# Changing a minibinder against a UPF0113 domain-containing protein

The target was a UPF0113 domain-containing protein from the DPANN group.

Target sequence: MDINSFVKQFDVGLDQSKIVKSGKNYFYASQELQDVRSKIKRDVFSLGIYLGCDSGKHFEPSPALIDIISKLAGAEKFRIFVNEKAETLFLYGRNILEESISRNPNNIKEGLVLIQNDKDENLGYGLFQTQGDDVVIKNLLDKGEYLRKESKKKR

Starting binder: MTLEELKKLVEESGGSRIFYLEGQPPFRINEKGRVEFPDGAEPYIEFDDGEKIYIVSASQIIRFEFDGKELRILIQ

Folding the sequences together gives this model.
Amino acid sequence: MDINSFVKQFDVGLDQSKIVKSGKNYFYASQELQDVRSKIKRDVFSLGIYLGCDSGKHFEPSPALIDIISKLAGAEKFRIFVNEKAETLFLYGRNILEESISRNPNNIKEGLVLIQNDKDENLGYGLFQTQGDDVVIKNLLDKGEYLRKESKKKR
Amino acid sequence: MTLEELKKLVEESGGSRIFYLEGQPPFRINEKGRVEFPDGAEPYIEFDDGEKIYIVSASQIIRFEFDGKELRILIQ
């Protein structure tokens, strides 16, 4: 139920000195921001990058944490690359079908995966599942709100 | 869209705007919430909604937009 157990599933670790817990929420903040916080006598809800929350049963990551994990995990570890059609559908909340996988460098068959486009940009993360003859990656979190808003703003 | 542009916009609007911090989870700071731009080695923004303080690093800001009433700030 904690953030360190979550990130360890991707064989990465966070700088413990930057992790600040406020209630159920985890933040990633430099020492300078933490010093600012220490001088404030009122309730500080948010401090730096939001990493996610402890929902009691599970840790719920933020999109920013998944992006950090993808940068720490290295170029091909836990990565599943998807074609352009699947990228679009994934960012609209859809699962990834096996035929939409363009590269699977480590031949992953089950477990948590980082979803990347053909430019190796992180789109979110998912759960690689085999259900009988069907292979699917369940969409657990996508960056659609961030990326779709950029597209809409063009007009 | 620089921090300096945001600071000018906040100062020129006076107290007649609403801040909306977008992200996961979204934060909405209504009405005449106080905003400060303290000096420091790491640029940051302090938002105060009257109950809680929000410390947002300048590097967290993806974009912002003002429609004449609401200042929407997308943060990471």

All structures and outcomes here were computed by a model, and none was measured in a laboratory.

## 1. E46→L + L74→G

On the binder, strand residue E46 grazed target I40, and loop residue L74 rested against target Y146. The variant ranked about level with the starting design and was not kept. The binder shifted, L46 still only grazed I40, and binder positions 62 and 74 both lost touch with Y146. A gain from one change may have masked a loss from the other.

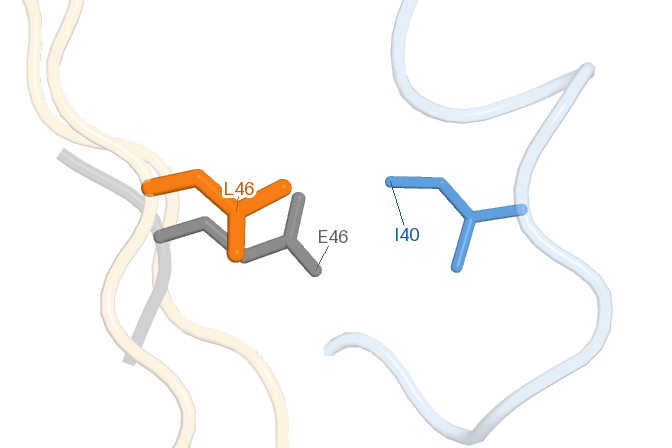
E46→L beside target I40, with the old side chain gray, the new one orange and target residues blue. Each close-up shows one of several predicted models, with close polar atoms joined by dashes; only those that persist from model to model count as bonds in the text.

## 2. Q24→N

Loop residue Q24 brushed target Y50, S62, P63 and Y146. Shortening it was predicted to be harmless but no help, so the starting design stayed. N24 settled against Y50, apparently a fair trade for several faint contacts.

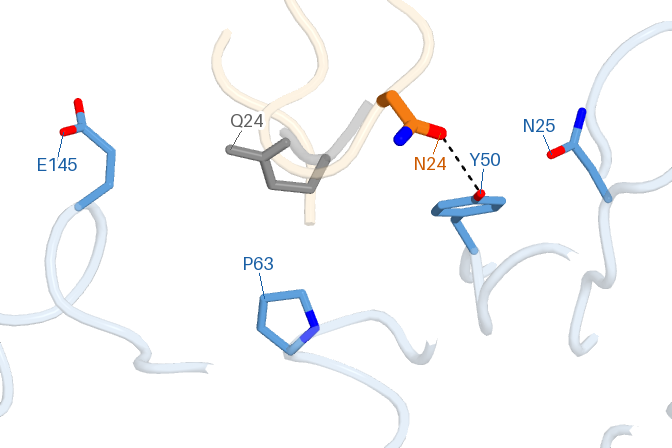
Q24→N with target N25, Y50, P63 and E145.

## 3. R17→L + Y44→F

R17 had no lasting contact with the target, while Y44 lay against L33 and V36 on a target helix. The variant underperformed in silico, and the model could not place it reliably. Losing the tyrosine hydroxyl or the arginine's charge could have been responsible.

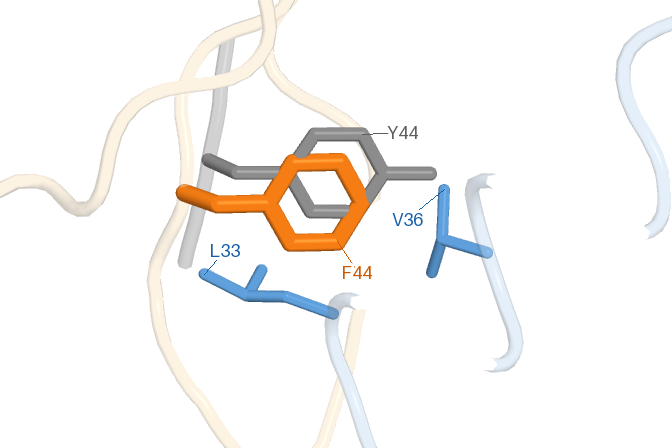
Y44→F with target L33 and V36.

## 4. P38→A + R63→Y

Both positions lay in strands, P38 making no regular target contact and R63 leaning on target K149. The variant was predicted to bind better and became the best design so far. Y63 met target K153, while A38 stayed off the interface. Removing a positive charge beside this lysine-rich stretch may have helped, as may removing a proline from a strand.

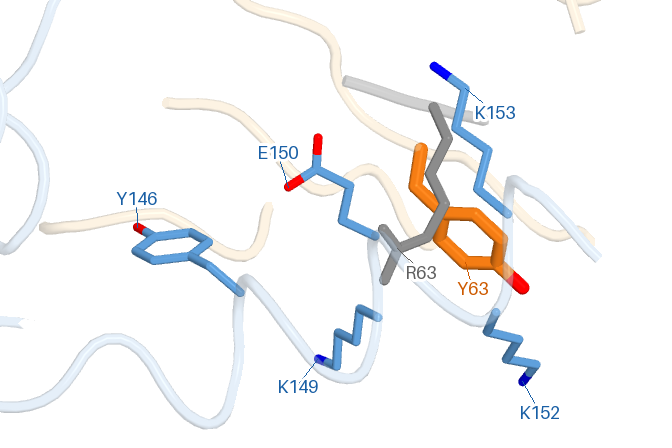
R63→Y with target Y146, K149, E150, K152 and K153.

## 5. E46→I

E46 still just reached target I40. This variant outperformed the best design so far in silico and replaced it. I46 lightly touched target V36 and I40, and binder I53 gained a backbone hydrogen bond to target S46. Isoleucine favors strands and probably suited this nonpolar patch better than a charged glutamate did.

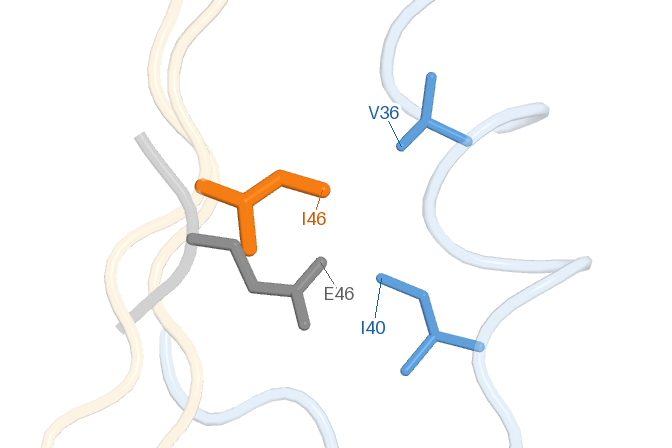
E46→I with target V36 and I40.

## 6. E42→K + I46→N

Loop residue E42 hydrogen-bonded to target S30 and sat near the similarly negative target E32, while I46 skimmed target V36 and I40. The variant ranked worse. K42 formed a salt bridge with E32 but lost the S30 bond, and N46 kept only a faint touch on I40. The new charge pair seemingly could not offset the lost bond, the polar residue at 46, or both.

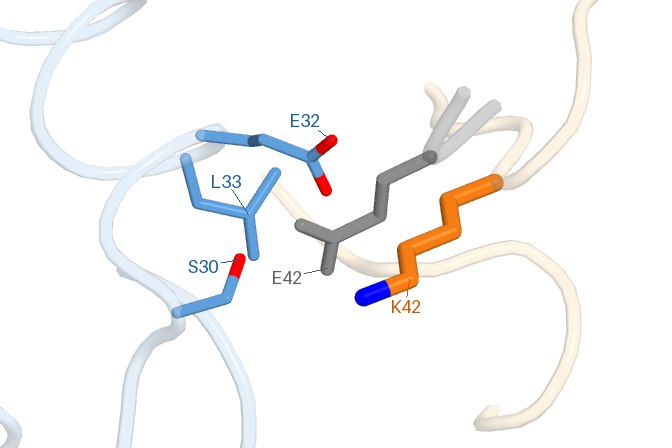
E42→K with target S30, E32 and L33.

## 7. F66→Y + I73→R

Neither strand residue F66 nor loop residue I73 engaged the target consistently. By the model, the variant was less likely to bind. Y66 stayed clear of the target, R73 grazed target K154, and backbone bonds along target residues 46–48 rearranged. Making two hydrophobic residues more polar may have disturbed the binder's own packing.

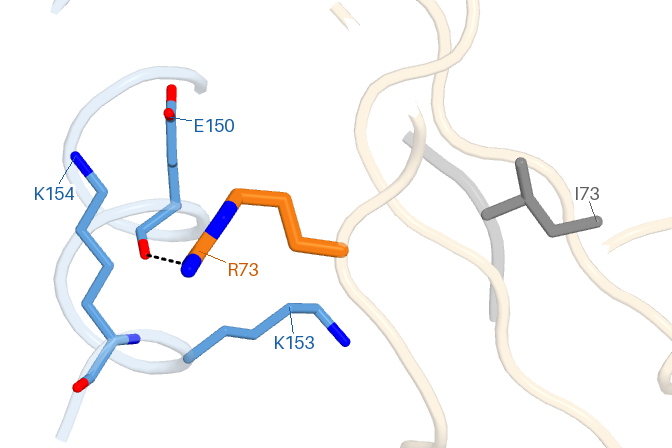
I73→R with target E150, K153 and K154, the old binder laid onto the new pose.

## 8. I73→R

Here I73, which had no regular target partner, was changed alone. The change was predicted to be harmful. R73 made a salt bridge with target E150, but binder I53 and Q60 lost their hydrogen bonds to target S46 and G48. An attractive new contact did not guarantee a better interface.

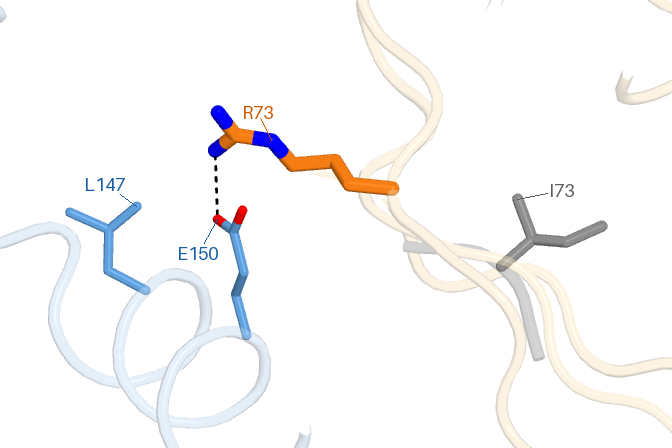
I73→R with target L147 and E150, the old binder laid onto the new pose.

## 9. I73→R + I75→V

Like I73, loop residue I75 lay outside the interface. This pair also underperformed in silico. Neither new side chain held on to the target, and the same I53 and Q60 bonds disappeared, suggesting an indirect effect.

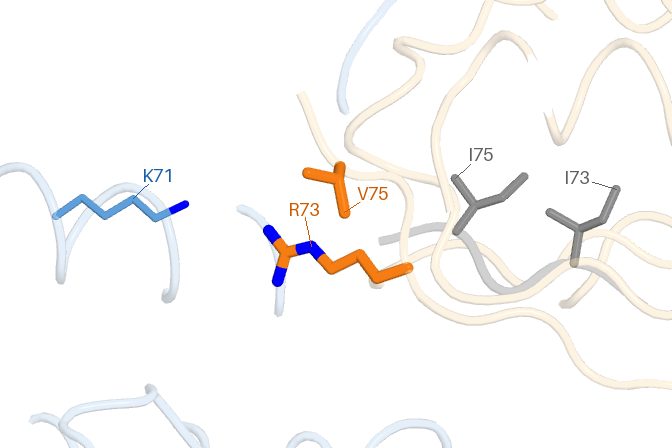
I73→R + I75→V with target K71, the old binder laid onto the new pose.

## 10. A58→P + I75→V

A58, in another loop, had no stable target contact, and neither did I75. The variant ranked worse. Both replacements stayed off the target, while binder E22 lost touch with target A64 and binder L74 with target K149. These contacts did not reveal which change was costly.

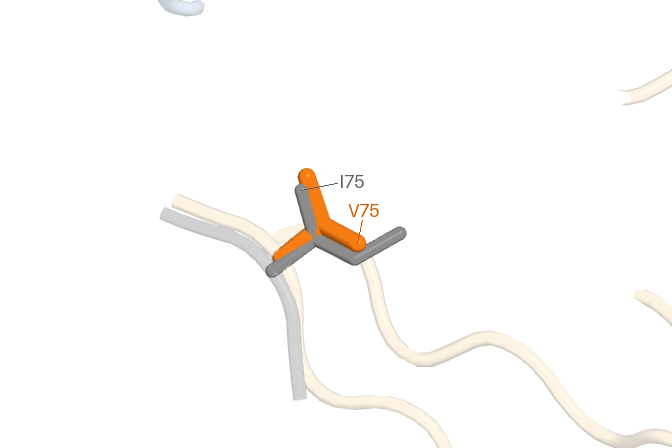
I75→V, with no target residue close enough to draw.

## 11. A58→P + I73→R

This variant combined changes at A58 and I73, both without lasting target contacts. It was predicted to bind better and became the best design so far, although each change had previously appeared only in poorer variants.

The binder moved. R73 brushed target L147 and P58 made no regular contact, but the backbones of binder A41, G50 and S57 gained hydrogen bonds to target E32, R42 and G48. The I53 and Q60 bonds to target S46 and G48 were again lost. Proline may have stiffened the loop beside S57 in a way that suited the arrangement with R73, so the gain belonged to the pair.

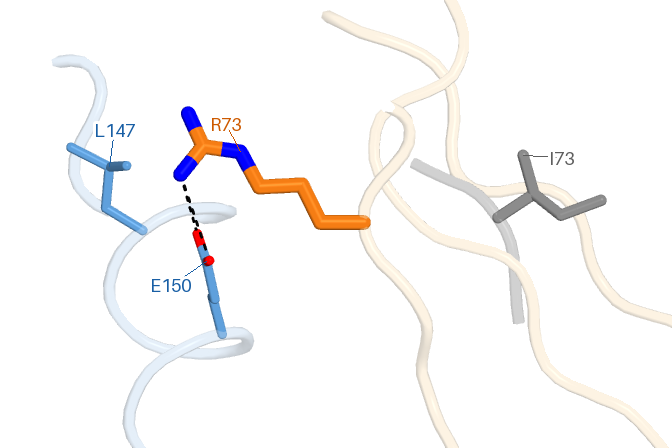
I73→R with target L147 and E150, the old binder laid onto the new pose.

## 12. E42→Y + L71→M

E42 now bonded to target S30 and, through a backbone hydrogen bond, to target E32. L71 was off the interface. The variant ranked far worse. Y42 lay against E32 with neither bond, and M71 found no partner. As with K42, losing the S30 bond may have outweighed relief from charge repulsion, though M71 could have contributed.

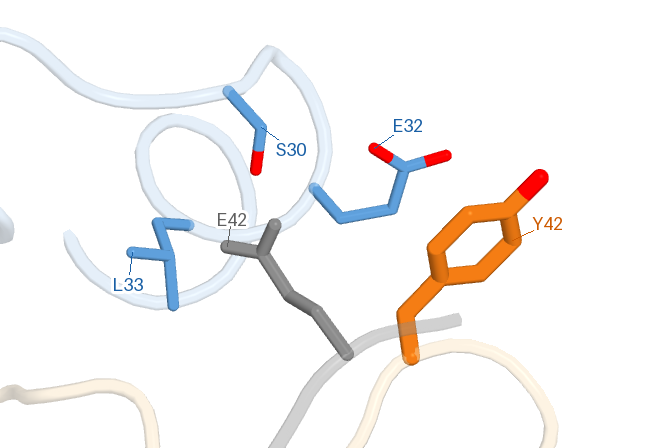
E42→Y with target S30, E32 and L33.

## 13. Y63→E

By now Y63 hydrogen-bonded to the backbone of target Y146 and rested on target E150. Glutamate was predicted to be very harmful. E63 made no lasting contact, and the binder shifted. The change removed both ring and hydroxyl and probably brought repulsion from E150, supporting a role for the tyrosine itself.

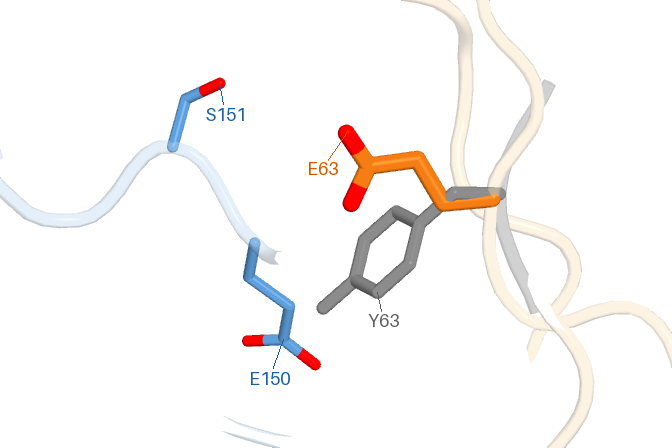
Y63→E with target E150 and S151, the old binder laid onto the new pose.

## 14. Q24→N

In the best design so far, Q24 hydrogen-bonded to target S46 and lay against target Y50. This time the variant underperformed badly in silico. N24 kept the Y50 contact but lost the bond, probably because it was one carbon shorter. In variant 2, there had been no such bond to lose.

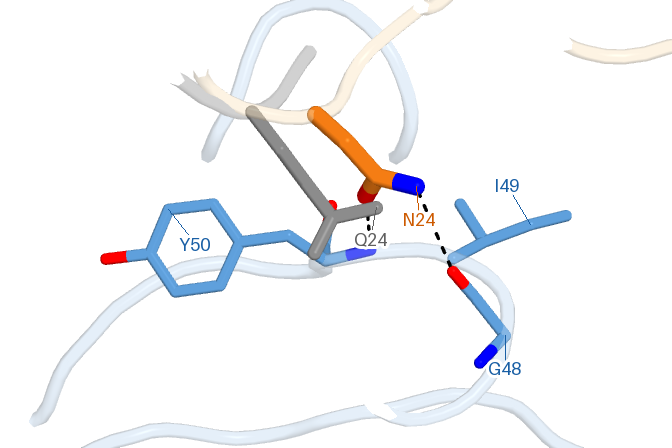
Q24→N with target G48, I49 and Y50, the old binder laid onto the new pose.

## 15. K52→M + I55→L

K52 leaned on target F45. Strand residue I55 touched target R37, V44 and L47 and paired its backbone with target S46 and G48. The variant was predicted to bind far worse. Both new side chains touched more of the target, L55 adding L33, V36 and I40, yet binder A41 and E42 lost their backbone bonds to target E32. Leucine's different branching may have displaced that loop, but the two changes were not separated.

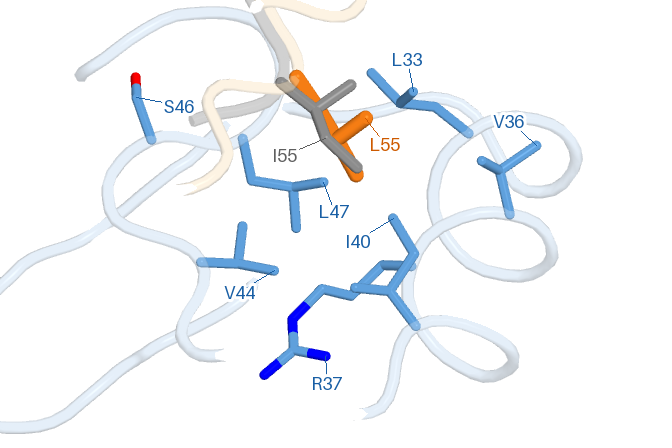
I55→L with target L33, V36, R37, I40, V44, S46 and L47.

## 16. E42→D + Q60→G

E42 bonded to target S30 and E32, while loop residue Q60 touched target I49 and bonded to the backbone of target Y50. By the model, the variant was much less likely to bind, and no reliable binding arrangement emerged. Aspartate may have been too short, and glycine had no side chain to replace Q60's contacts.

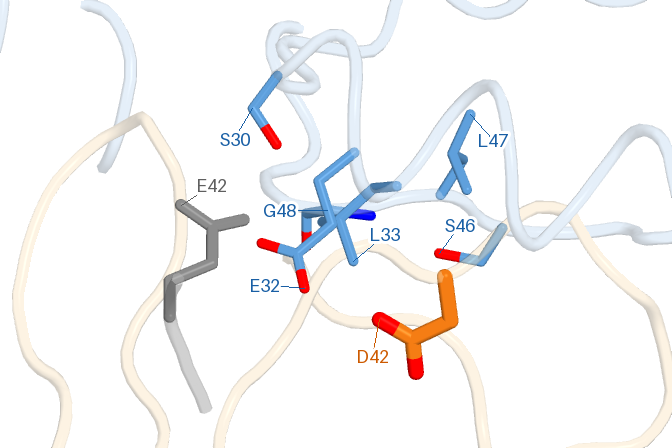
E42→D with target S30, E32, L33, S46, L47 and G48, the variant laid onto the earlier design's pose.

## 17. Q24→N + S59→H

Q24 engaged target S46 and Y50, and loop residue S59 grazed target I49. The variant ranked far worse. N24 lost the S46 bond and only brushed Y50, while H59 found no partner. Q24→N alone had been very costly, so the histidine's effect remained unclear.

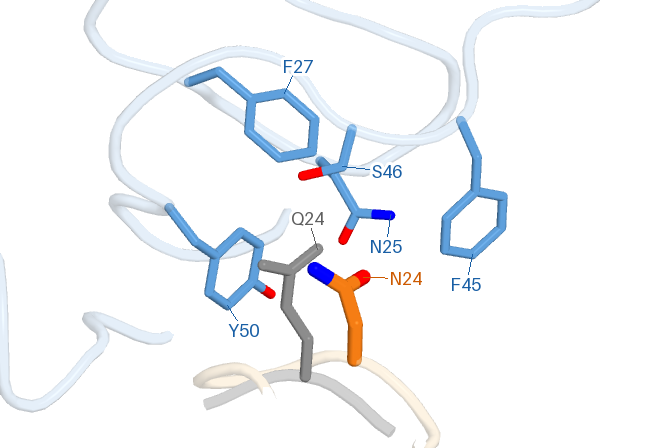
Q24→N with target N25, F27, F45, S46 and Y50.

## 18. A41→L + Q60→Y

Loop residue A41 made a backbone hydrogen bond with target E32, and Q60 contacted target I49 and Y50. The pair was predicted to be strongly harmful. L41 kept its bond and added side-chain contact with E32. Y60 touched target I49 and A64 but lost the bond to Y50's backbone. Extra bulk seemingly could not replace that bond, though either change might have been responsible.

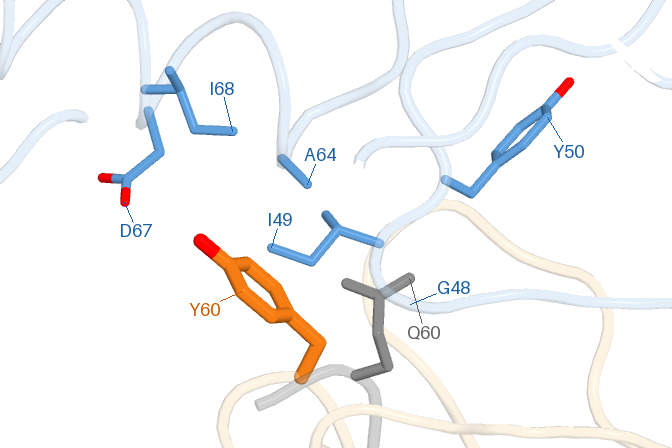
Q60→Y with target G48, I49, Y50, A64, D67 and I68.

## What the predictions favor

The best design overall was variant 11, carrying P38→A + E46→I + A58→P + R63→Y + I73→R. It ranked far better than the start, and the model was confident in its interface.

Final binder: MTLEELKKLVEESGGSRIFYLEGQPPFRINEKGRVEFADGAEPYIIFDDGEKIYIVSPSQIIYFEFDGKELRRLIQ

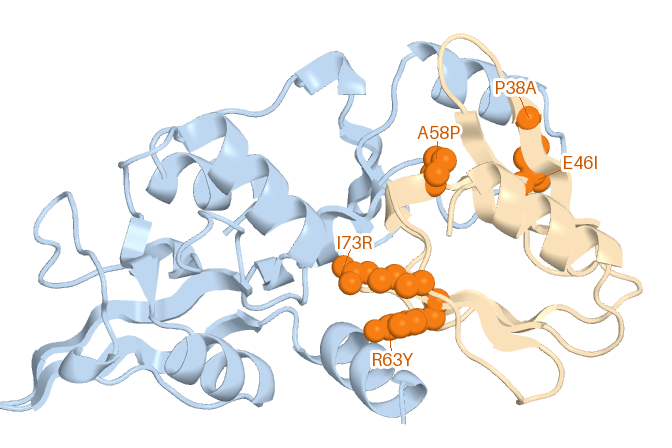
The final complex, with the target pale blue, the binder pale orange and the changed side chains as orange spheres.

The predicted interface centered on backbone pairing of binder I53, I55 and S57 with target F45, S46 and G48. Around it, the predictions favor nonpolar or aromatic side chains: binder I55 against target V44 and L47, Y54 against target F45, Y44 and I46 near target V36, and I62 against target Y146.

At the edges, they favor hydrogen-bonding side chains with enough reach: binder Q24 to target S46, E42 to target S30, Q60 to the backbone of target Y50, and Y63 to that of target Y146. P58 and R73 were favored only together.

The clearest things to avoid are glutamate at binder position 63 and a shortened Q24 once it bonds to the target. More broadly, the predictions argue against trading established hydrogen bonds for extra bulk or a new salt bridge.